# A nanobody on the strands of ribosomal protein bL21

The surface this nanobody covers is a group of beta strands and the loops beside them, with leucine, isoleucine, valine and tyrosine side chains set among polar ones. It belongs to the large ribosomal subunit protein bL21 from an unclassified Candidatus Omnitrophota bacterium, and the sequence may be just one domain. Every structure and outcome here is computed, with a model's prediction, rather than an assay, deciding how each design fares.

The target sequence: MSGYAIVEAGGRQWRVEPGTQLRVNRLDAAVGSRHVIDRVLLAGDGTTVQVGQPYLPGAKVLCEVLEQTKGPKVITYKFRRRENYRKTVGHRQQLTKLLVKDIQI

The starting nanobody: QVQLQESGGGLVMTGGSLRLSCAVSGRIDSDLFVAWFRQAPGKEREFVSGMLWSGPPTYSADSVKDRFTISRDKTKNTVYLQMNSLKPEDTAVYYCAAVRRVNNRVNLPESGFDYWGQGTQVTVSS

In silico complex, binder last:
């Protein structure tokens, strides 16, 4: 039976099921290690749904750390017409990719 | 008790949009779960989307999850169903329903809901 959950991770909400991959702000965790998301707002299996206030007590989403990566380069372009000024400022957010393995209610 | 009244149904072309409204009155509290169901001709009434009155998150059937959005406006005591990218398969009578959550749980089959509106017809033409 397939089901999904809505979780809060990295300051946003995610719809997850086993196999979902998430990119969250860098976690201090080794690739291949286990990570648990315990801020579960809702979980449903098509015949019932559990909805927390705001979180379901004891609910967990089990993840595996897949990668420690960086997001797309964000470039800020500054230009001053009279000074012929051009500057590019680059930034890349450090991210952790998680694989959802299981949803435990 | 809780009373529900739907409005906003009608005829719309494939690919179009429609917003349904459900006016909610009576005893409204944070445990009230309000949902939309639909019943196509010759089919069982099926769950579409639902949410607690207290606010997000929402839960939607897979068939509509990317196209339909449930929301509510506490100041107007109204629940909405925004239906986008409509298909002929979406043609049905749409019902607003409600039940109080018990132990954080709601049973999604129609038998799990205590309060029902009268229904509003949505017809999606080719």
């Amino acid at each position: 039976m397939s089901g999904y959950a809505i979780v809060e991770a990295g300051g946003r909400q995610w719809r997850v099921e086993p196999g979902t991959q998430l990119r969250v702000n860098r976690l201090d965790a080794a690739v291949g290690s286990r990570h648990v998301i315990d801020r579960v707002l809702l979980a449903g299996d098509g015949t019932t749904v559990q909805v927390g206030q705001p979180y379901l007590p004891g609910a967990k989403v089990l993840c595996e750390v897949l990668e420690q990566t960086k997001g797309p380069k964000v470039i800020t372009y500054k230009f001053r017409r009279r000074e012929n000024y051009r500057k590019t400022v680059g930034h890349r957010q450090q991210l952790t990719k998680l694989l959802v393995k299981d949803i435990q209610i | 008790q809780v009373q529900l009244q739907e409005s906003g149904g009608g005829l719309v072309m494939t690919g179009g949009s429609l917003r349904l409204s459900c006016a909610v009155s009576g005893r409204i509290d944070s445990d009230l779960f309000v949902a939309w169901f639909r019943q196509a001709p010759g089919k069982e009434r099926e769950f579409v989307s639902g949410m607690l009155w207290s606010g997000p998150p929402t839960y939607s059937a897979d068939s509509v999850k990317d196209r339909f959005t449930i929301s509510r406006d506490k100041t107007k005591n109204t629940v909405y169903l925004q239906m986008n990218s409509l298909k002929p398969e979406d043609t049905a009578v749409y019902y607003c329903a409600a039940v109080r959550r018990v132990n954080n749980r709601v049973n999604l089959p129609e038998s799990g809901f205590d309060y029902w509106g009268q229904g509003t017809q949505v017809t999606v033409s080719s």

Residues are numbered sequentially along each chain, without an antibody scheme. Every swap is in the binder, and each design is built on and compared with the template, meaning the best design so far.

## The rim around target Gln53

In CDR3, Arg101 hydrogen-bonds to the backbone of target Val51 and Gly52 and rests against Gln53. What would you expect arginine 101 to glutamine to do to binding?

It is predicted to strengthen it, and this design becomes the template. Gln101 only grazes target Val51 and Gln53, while binder Leu52 gains contact with Gln53. Losing hydrogen bonds hardly explains a gain, though a smaller, neutral side chain may let the neighbouring loop settle.

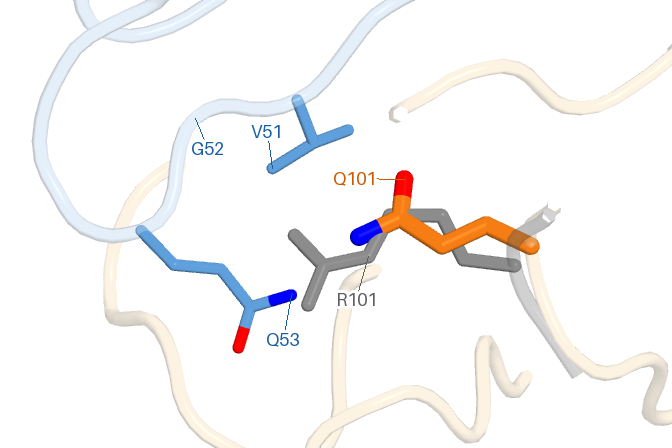
Arginine 101 to glutamine beside target Val51, Gly52 and Gln53, with the old side chain gray, the new one orange and target residues blue. In every panel, a dashed line is a polar contact in that particular model; the text goes by what most predictions agree on, which may be fewer bonds.

Binder Asp31 hydrogen-bonds to target Gln53, which binder Ser54 just brushes. Are aspartate 31 to histidine and serine 54 to leucine, together, likely to harm binding?

Yes, the prediction is weaker binding, so the template stays. His31 keeps the hydrogen bond, Leu54 lies against Gln53, and binder Gln101 now bonds to Gln53 and the Val51 backbone. These added contacts do not explain the loss, and neither swap can be singled out.

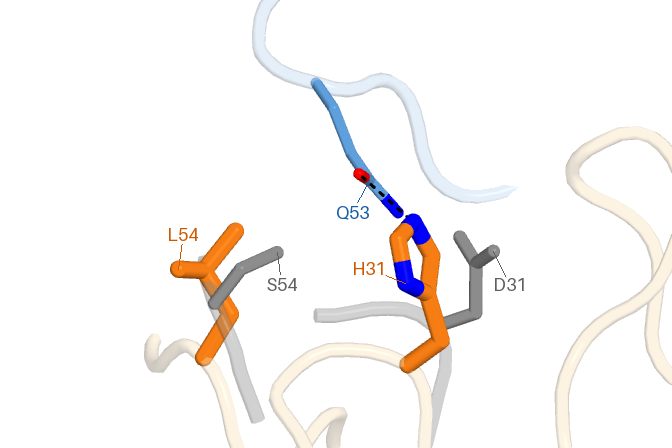
Aspartate 31 to histidine and serine 54 to leucine, with target Gln53.

## The strand through target Val49

Binder Leu108 pairs its backbone with target Thr47 and nestles against Thr47, Thr48 and Val49. What happens if we go with leucine 108 to phenylalanine?

Predicted binding gets much weaker, and the swap is dropped. The model no longer places the nanobody with confidence. Both residues are hydrophobic, so shape is the likely problem: a broad ring may not fit without disturbing the backbone pairing.

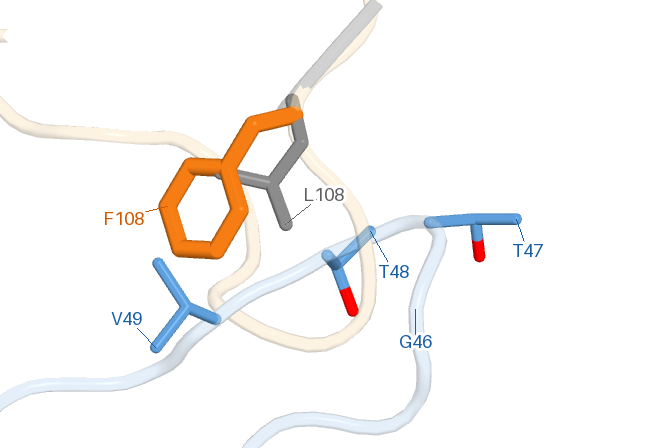
Leucine 108 to phenylalanine, overlaid on the template's pose beside target Gly46, Thr47, Thr48 and Val49.

Binder Thr58 has only glancing contact with target Tyr4, Ile6 and Leu42, while binder Val106 pairs its backbone with Val49. Would threonine 58 to alanine plus valine 106 to serine make the binder worse or better?

Far worse, by prediction, and neither swap is kept. No reliable complex emerges. Threonine and valine both branch close to the backbone and favor extended strands, so either replacement could loosen the local structure.

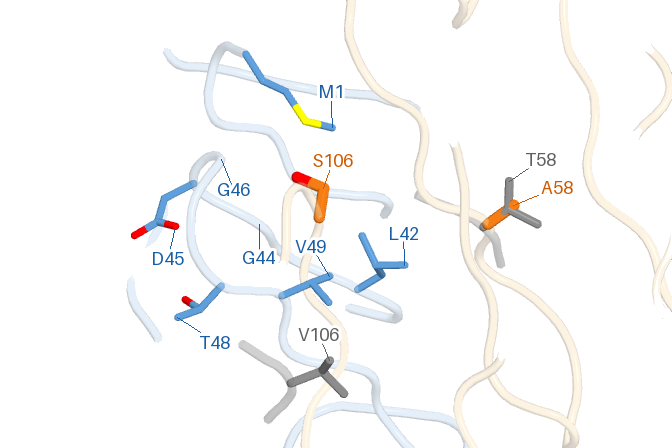
Threonine 58 to alanine and valine 106 to serine, overlaid on the template's pose near target Leu42, Thr48 and Val49.

## The face around target Leu42 and Val49

In CDR2, Gly55 has no steady partner, and Pro57 sits on target Leu41 and Leu42. What would you expect from glycine 55 to serine with proline 57 to tyrosine?

Stronger binding is predicted, and both swaps enter the template. Tyr57 covers the same leucines and extends to target Ile6 and Gln13, Ser55 grazes Val51, and the backbone of binder Thr58 bonds to target Tyr4. Wider coverage of this hydrophobic patch is a plausible reason, although the swaps are not tested apart.

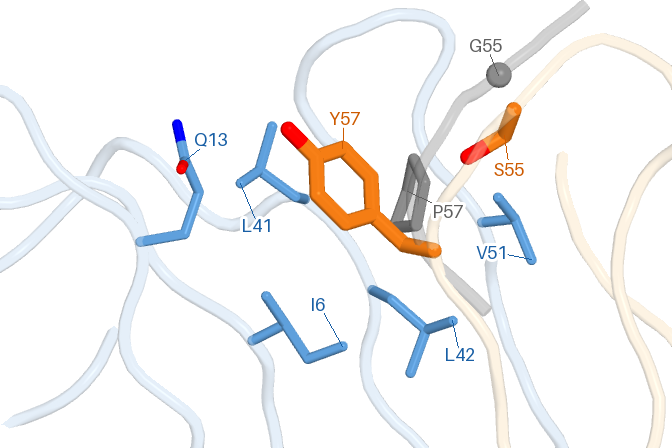
Glycine 55 to serine and proline 57 to tyrosine, with target Ile6, Gln13, Leu41, Leu42 and Val51.

Binder Tyr59 lies among target Tyr4, Leu42, Gly44 and Val49 and hydrogen-bonds to the Gly46 backbone. Is tyrosine 59 to arginine likely to be harmful?

Yes, it is expected to weaken binding, and the template is unchanged. Arg59 still touches target Tyr4 and Val49 and bonds to the backbone of Ser2 and Asp45, but it leaves Leu42, Gly44 and Gly46. A flexible, charged chain probably fills this recess less well than a ring.

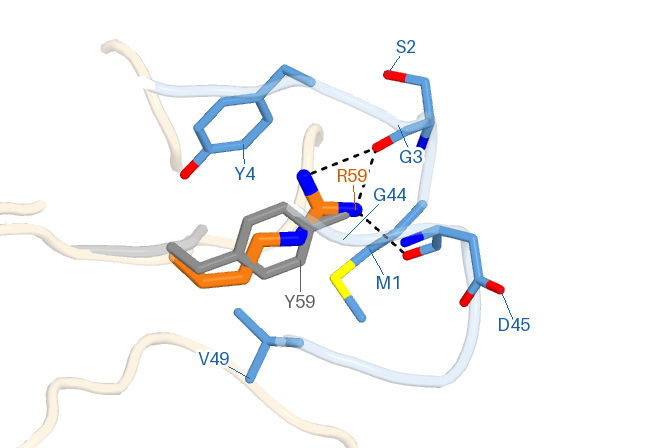
Tyrosine 59 to arginine, with target residues including Ser2, Tyr4, Gly44, Asp45 and Val49.

In CDR1, Phe33 rests on target Val49 and Val51. What happens with phenylalanine 33 to asparagine?

Modelled binding falls sharply, so Phe33 stays. The model finds no dependable placement for this design. A small polar amide presumably cannot shield the valines from water as the ring does.

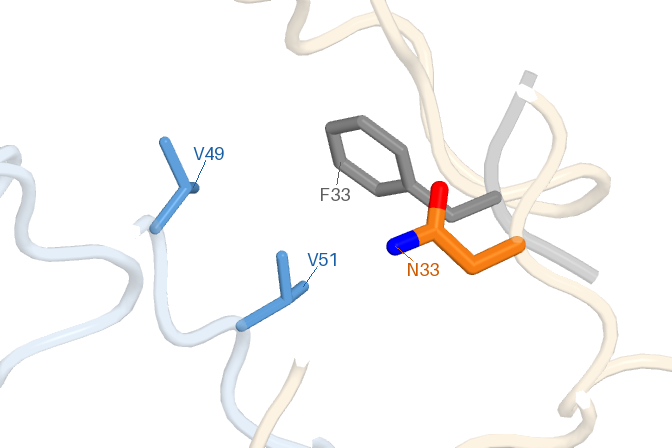
Phenylalanine 33 to asparagine, with target Val49 and Val51.

Binder Tyr57 spans target Ile6, Gln13, Leu41 and Leu42, and binder Arg105 leans on Gln50. Would tyrosine 57 to aspartate with arginine 105 to asparagine make binding worse or better?

Much worse, the model predicts, and the pair is set aside. The bound arrangement becomes uncertain. Aspartate may bring its charge too close to the hydrophobic patch while covering little of it, but this design alone cannot separate the swaps.

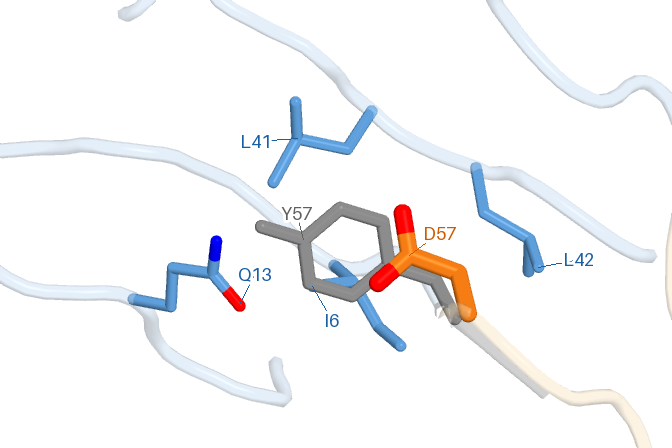
Tyrosine 57 to aspartate, with target Ile6, Gln13, Leu41 and Leu42.

With Tyr57 in place and Arg105 against target Gln50, what would you expect from arginine 105 to asparagine alone?

Probably nothing: predicted binding is about level, and the template keeps Arg105. Asn105 still contacts Gln50, so a positive charge seems unnecessary here. That points to Asp57 as the main cause of the previous loss.

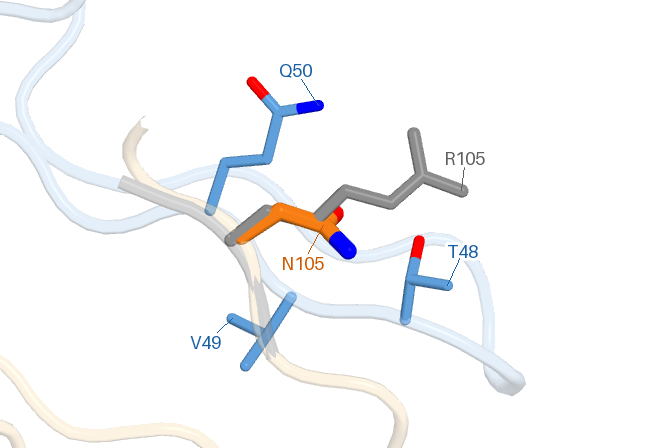
Arginine 105 to asparagine, with target Thr48, Val49 and Gln50.

Binder Tyr59 still touches target Tyr4, Leu42, Gly44 and Val49 and bonds to the Gly46 backbone. Is tyrosine 59 to histidine likely to hurt?

No, it is predicted to help, and this design is the new template. His59 contacts target Met1, Tyr4, Gly44, Asp45 and Val49, with hydrogen bonds to Tyr4 and the Asp45 backbone. Binder Asn104 gains a bond to the Val51 backbone, while binder Thr58 and Ser60 lose their backbone bonds to Tyr4. A compact ring with polar nitrogens seems to suit a recess that offers both packing and hydrogen bonds.

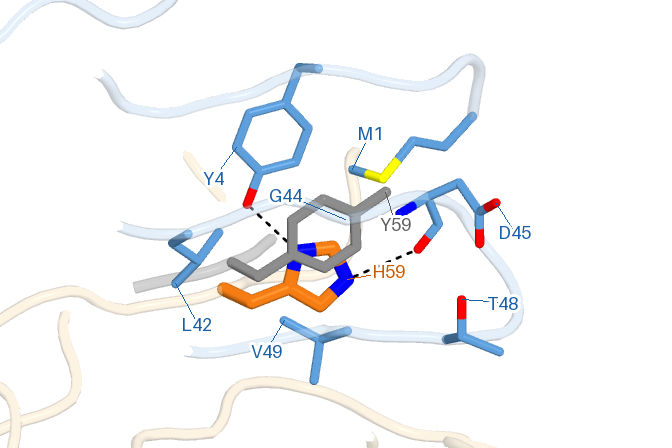
Tyrosine 59 to histidine, with target residues including Met1, Tyr4, Gly44, Asp45 and Val49.

Binder Tyr57 covers target Ile6, Gln13, Leu41 and Leu42, and Arg105 touches Gln50. What happens if we pair tyrosine 57 to glutamate with arginine 105 to lysine?

Predicted binding is roughly unchanged, and the template stands. Glu57 keeps contact with Ile6 and both leucines and hydrogen-bonds to Gln13. Lys105 touches target Thr48 and Gln50, and binder Asn104 loses its added bond. Glutamate is one carbon longer than aspartate, which may let it cover the patch while carrying its charge out to a polar partner.

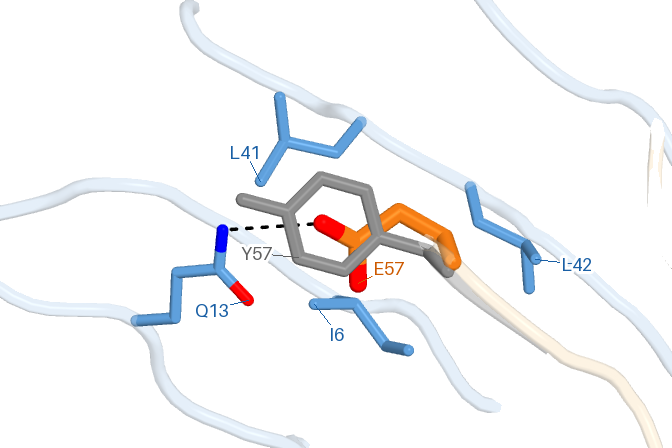
Tyrosine 57 to glutamate, with target Ile6, Gln13, Leu41 and Leu42.

## The stretch from target Thr47 to Leu56

Binder Arg105 lies on target Gln50, and Leu108 fits against Thr47, Thr48 and Val49, backbone-paired with Thr47. Would arginine 105 to methionine with leucine 108 to glutamine be worse or better?

Far worse in the prediction, so both are left behind. There is no trustworthy pose to inspect. The design puts a nonpolar residue at a polar contact and a polar one at a hydrophobic contact, and either could be responsible.

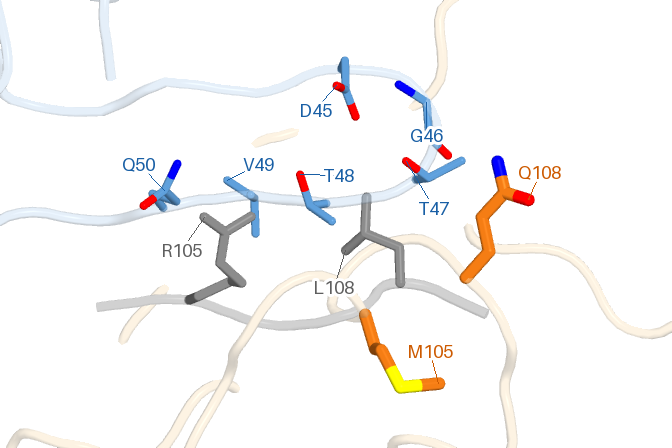
Arginine 105 to methionine and leucine 108 to glutamine, overlaid on the template's pose along target Asp45 to Gln50.

Binder Asn104 pairs its backbone with target Val51, adds a side-chain bond to that backbone and touches Leu56, while Leu108 holds against Thr47 to Val49. What would you expect from asparagine 104 to threonine with leucine 108 to histidine?

A large drop in binding is predicted, and the template remains. The model cannot settle on a complex. Another ring at 108 echoes the phenylalanine result, but Thr104 may contribute too.

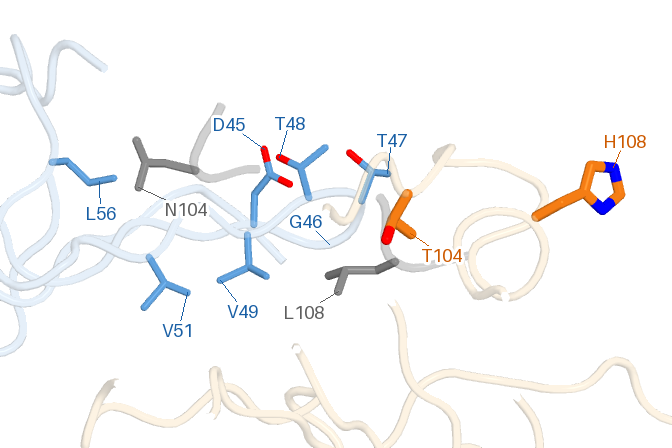
Asparagine 104 to threonine and leucine 108 to histidine, overlaid on the template's pose near target Thr47, Val49, Val51 and Leu56.

The partner of binder Arg105 is target Gln50. Is arginine 105 to leucine likely to be harmful?

Yes, severely so in the model, and it is not adopted. Confidence in the pose disappears, which so modest a contact does not explain. Since designs with asparagine or lysine hold up, this position may need a polar side chain. Met105 could therefore have mattered in its earlier pairing.

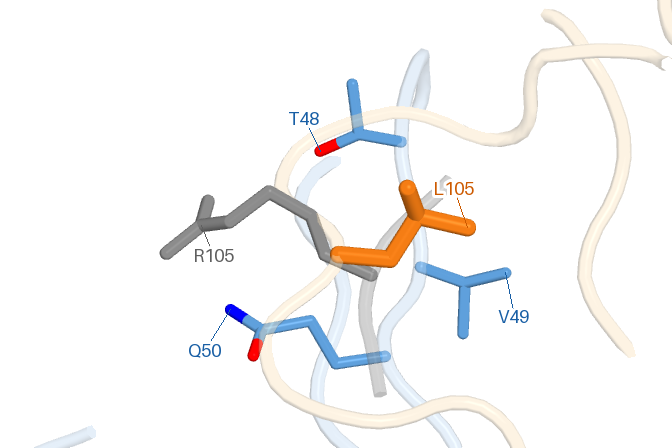
Arginine 105 to leucine, with target Thr48, Val49 and Gln50.

Binder Asn104 bonds to the backbone of target Val51 and touches Leu56. What happens with asparagine 104 to tyrosine?

Nothing much, as predicted binding stays about the same, and Asn104 is retained. Tyr104 preserves the backbone pairing and reaches target Leu56 and Pro57. Its side chain no longer bonds to Val51, and binder Asp31 loses its bond to Gln53, so the added packing may simply offset those losses.

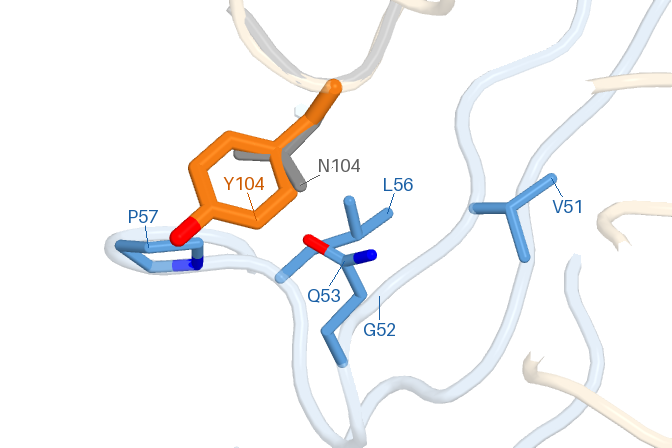
Asparagine 104 to tyrosine, with target residues including Val51, Leu56 and Pro57.

In the current template, Gln101 hydrogen-bonds to the backbone of target Val51. Would glutamine 101 to histidine make the binder worse or better?

Neither, according to the prediction, so Gln101 stays. His101 bonds to target Gln53 instead, and binder Asn104 gains a bond to Gln53 as Asp31 loses one. This polar rim appears to accept alternative hydrogen-bond arrangements.

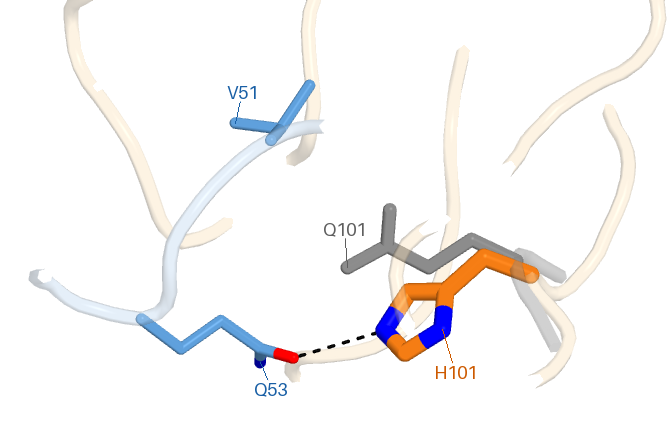
Glutamine 101 to histidine, with target Val51 and Gln53.

Binder Ser55 skims target Val51 and Gly52, and Gln101 bonds to the Val51 backbone. What would you expect from serine 55 to arginine with glutamine 101 to asparagine?

Much weaker binding is predicted, and neither swap is carried forward. The nanobody has no convincing placement. Arginine may crowd a spot otherwise held by small residues, or asparagine may fall short of a partner, but the pair leaves that open.

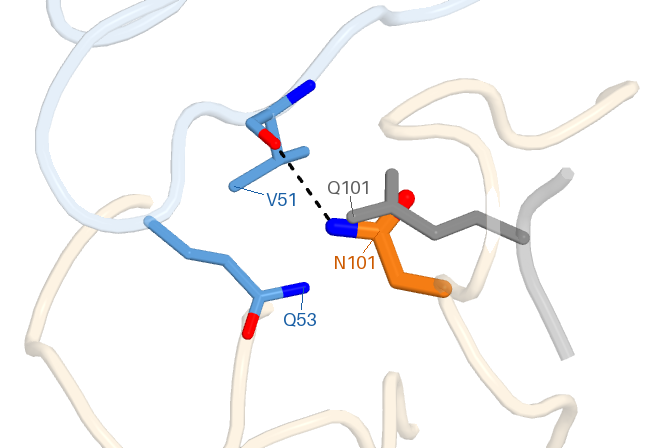
Glutamine 101 to asparagine, with target Val51 and Gln53.

## The whole interface

The best design overall carries glycine 55 to serine, proline 57 to tyrosine, tyrosine 59 to histidine and arginine 101 to glutamine. It is predicted to bind far better than the starting nanobody, with a confidently modelled interface.

Its sequence: QVQLQESGGGLVMTGGSLRLSCAVSGRIDSDLFVAWFRQAPGKEREFVSGMLWSSPYTHSADSVKDRFTISRDKTKNTVYLQMNSLKPEDTAVYYCAAVRQVNNRVNLPESGFDYWGQGTQVTVSS

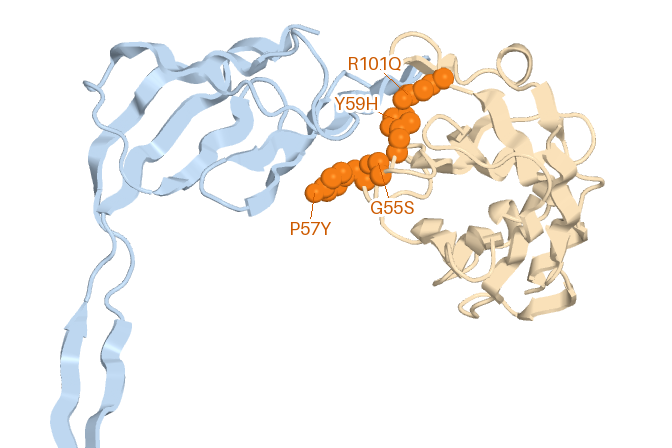
The final complex, with the target pale blue, the binder pale orange and the side chains that differ from the start as orange spheres.

The predictions favor a binder whose CDR3 runs along the target strand, with the backbones of binder residues 104, 106 and 108 paired to target Val51, Val49 and Thr47. Beside that pairing, they favor hydrophobic cover from binder Phe33 over the valines and Leu108 against Thr47 to Val49. Asparagine at 33 and phenylalanine at 108 are each costly alone, and no design that replaces Val106 or Leu108 holds up.

In CDR2, the predictions favor a side chain at 57 that reaches across target Ile6, Leu41 and Leu42 to Gln13, as tyrosine and glutamate do, and they disfavor the shorter aspartate. At 59, beside target Tyr4 and Asp45, histidine is preferred to tyrosine, and tyrosine to arginine.

At the edges, they favor glutamine or histidine over arginine at binder position 101 and accept asparagine or tyrosine at 104. Position 105, facing target Gln50, fares best with a polar residue such as arginine, lysine or asparagine, and leucine is the one to avoid there.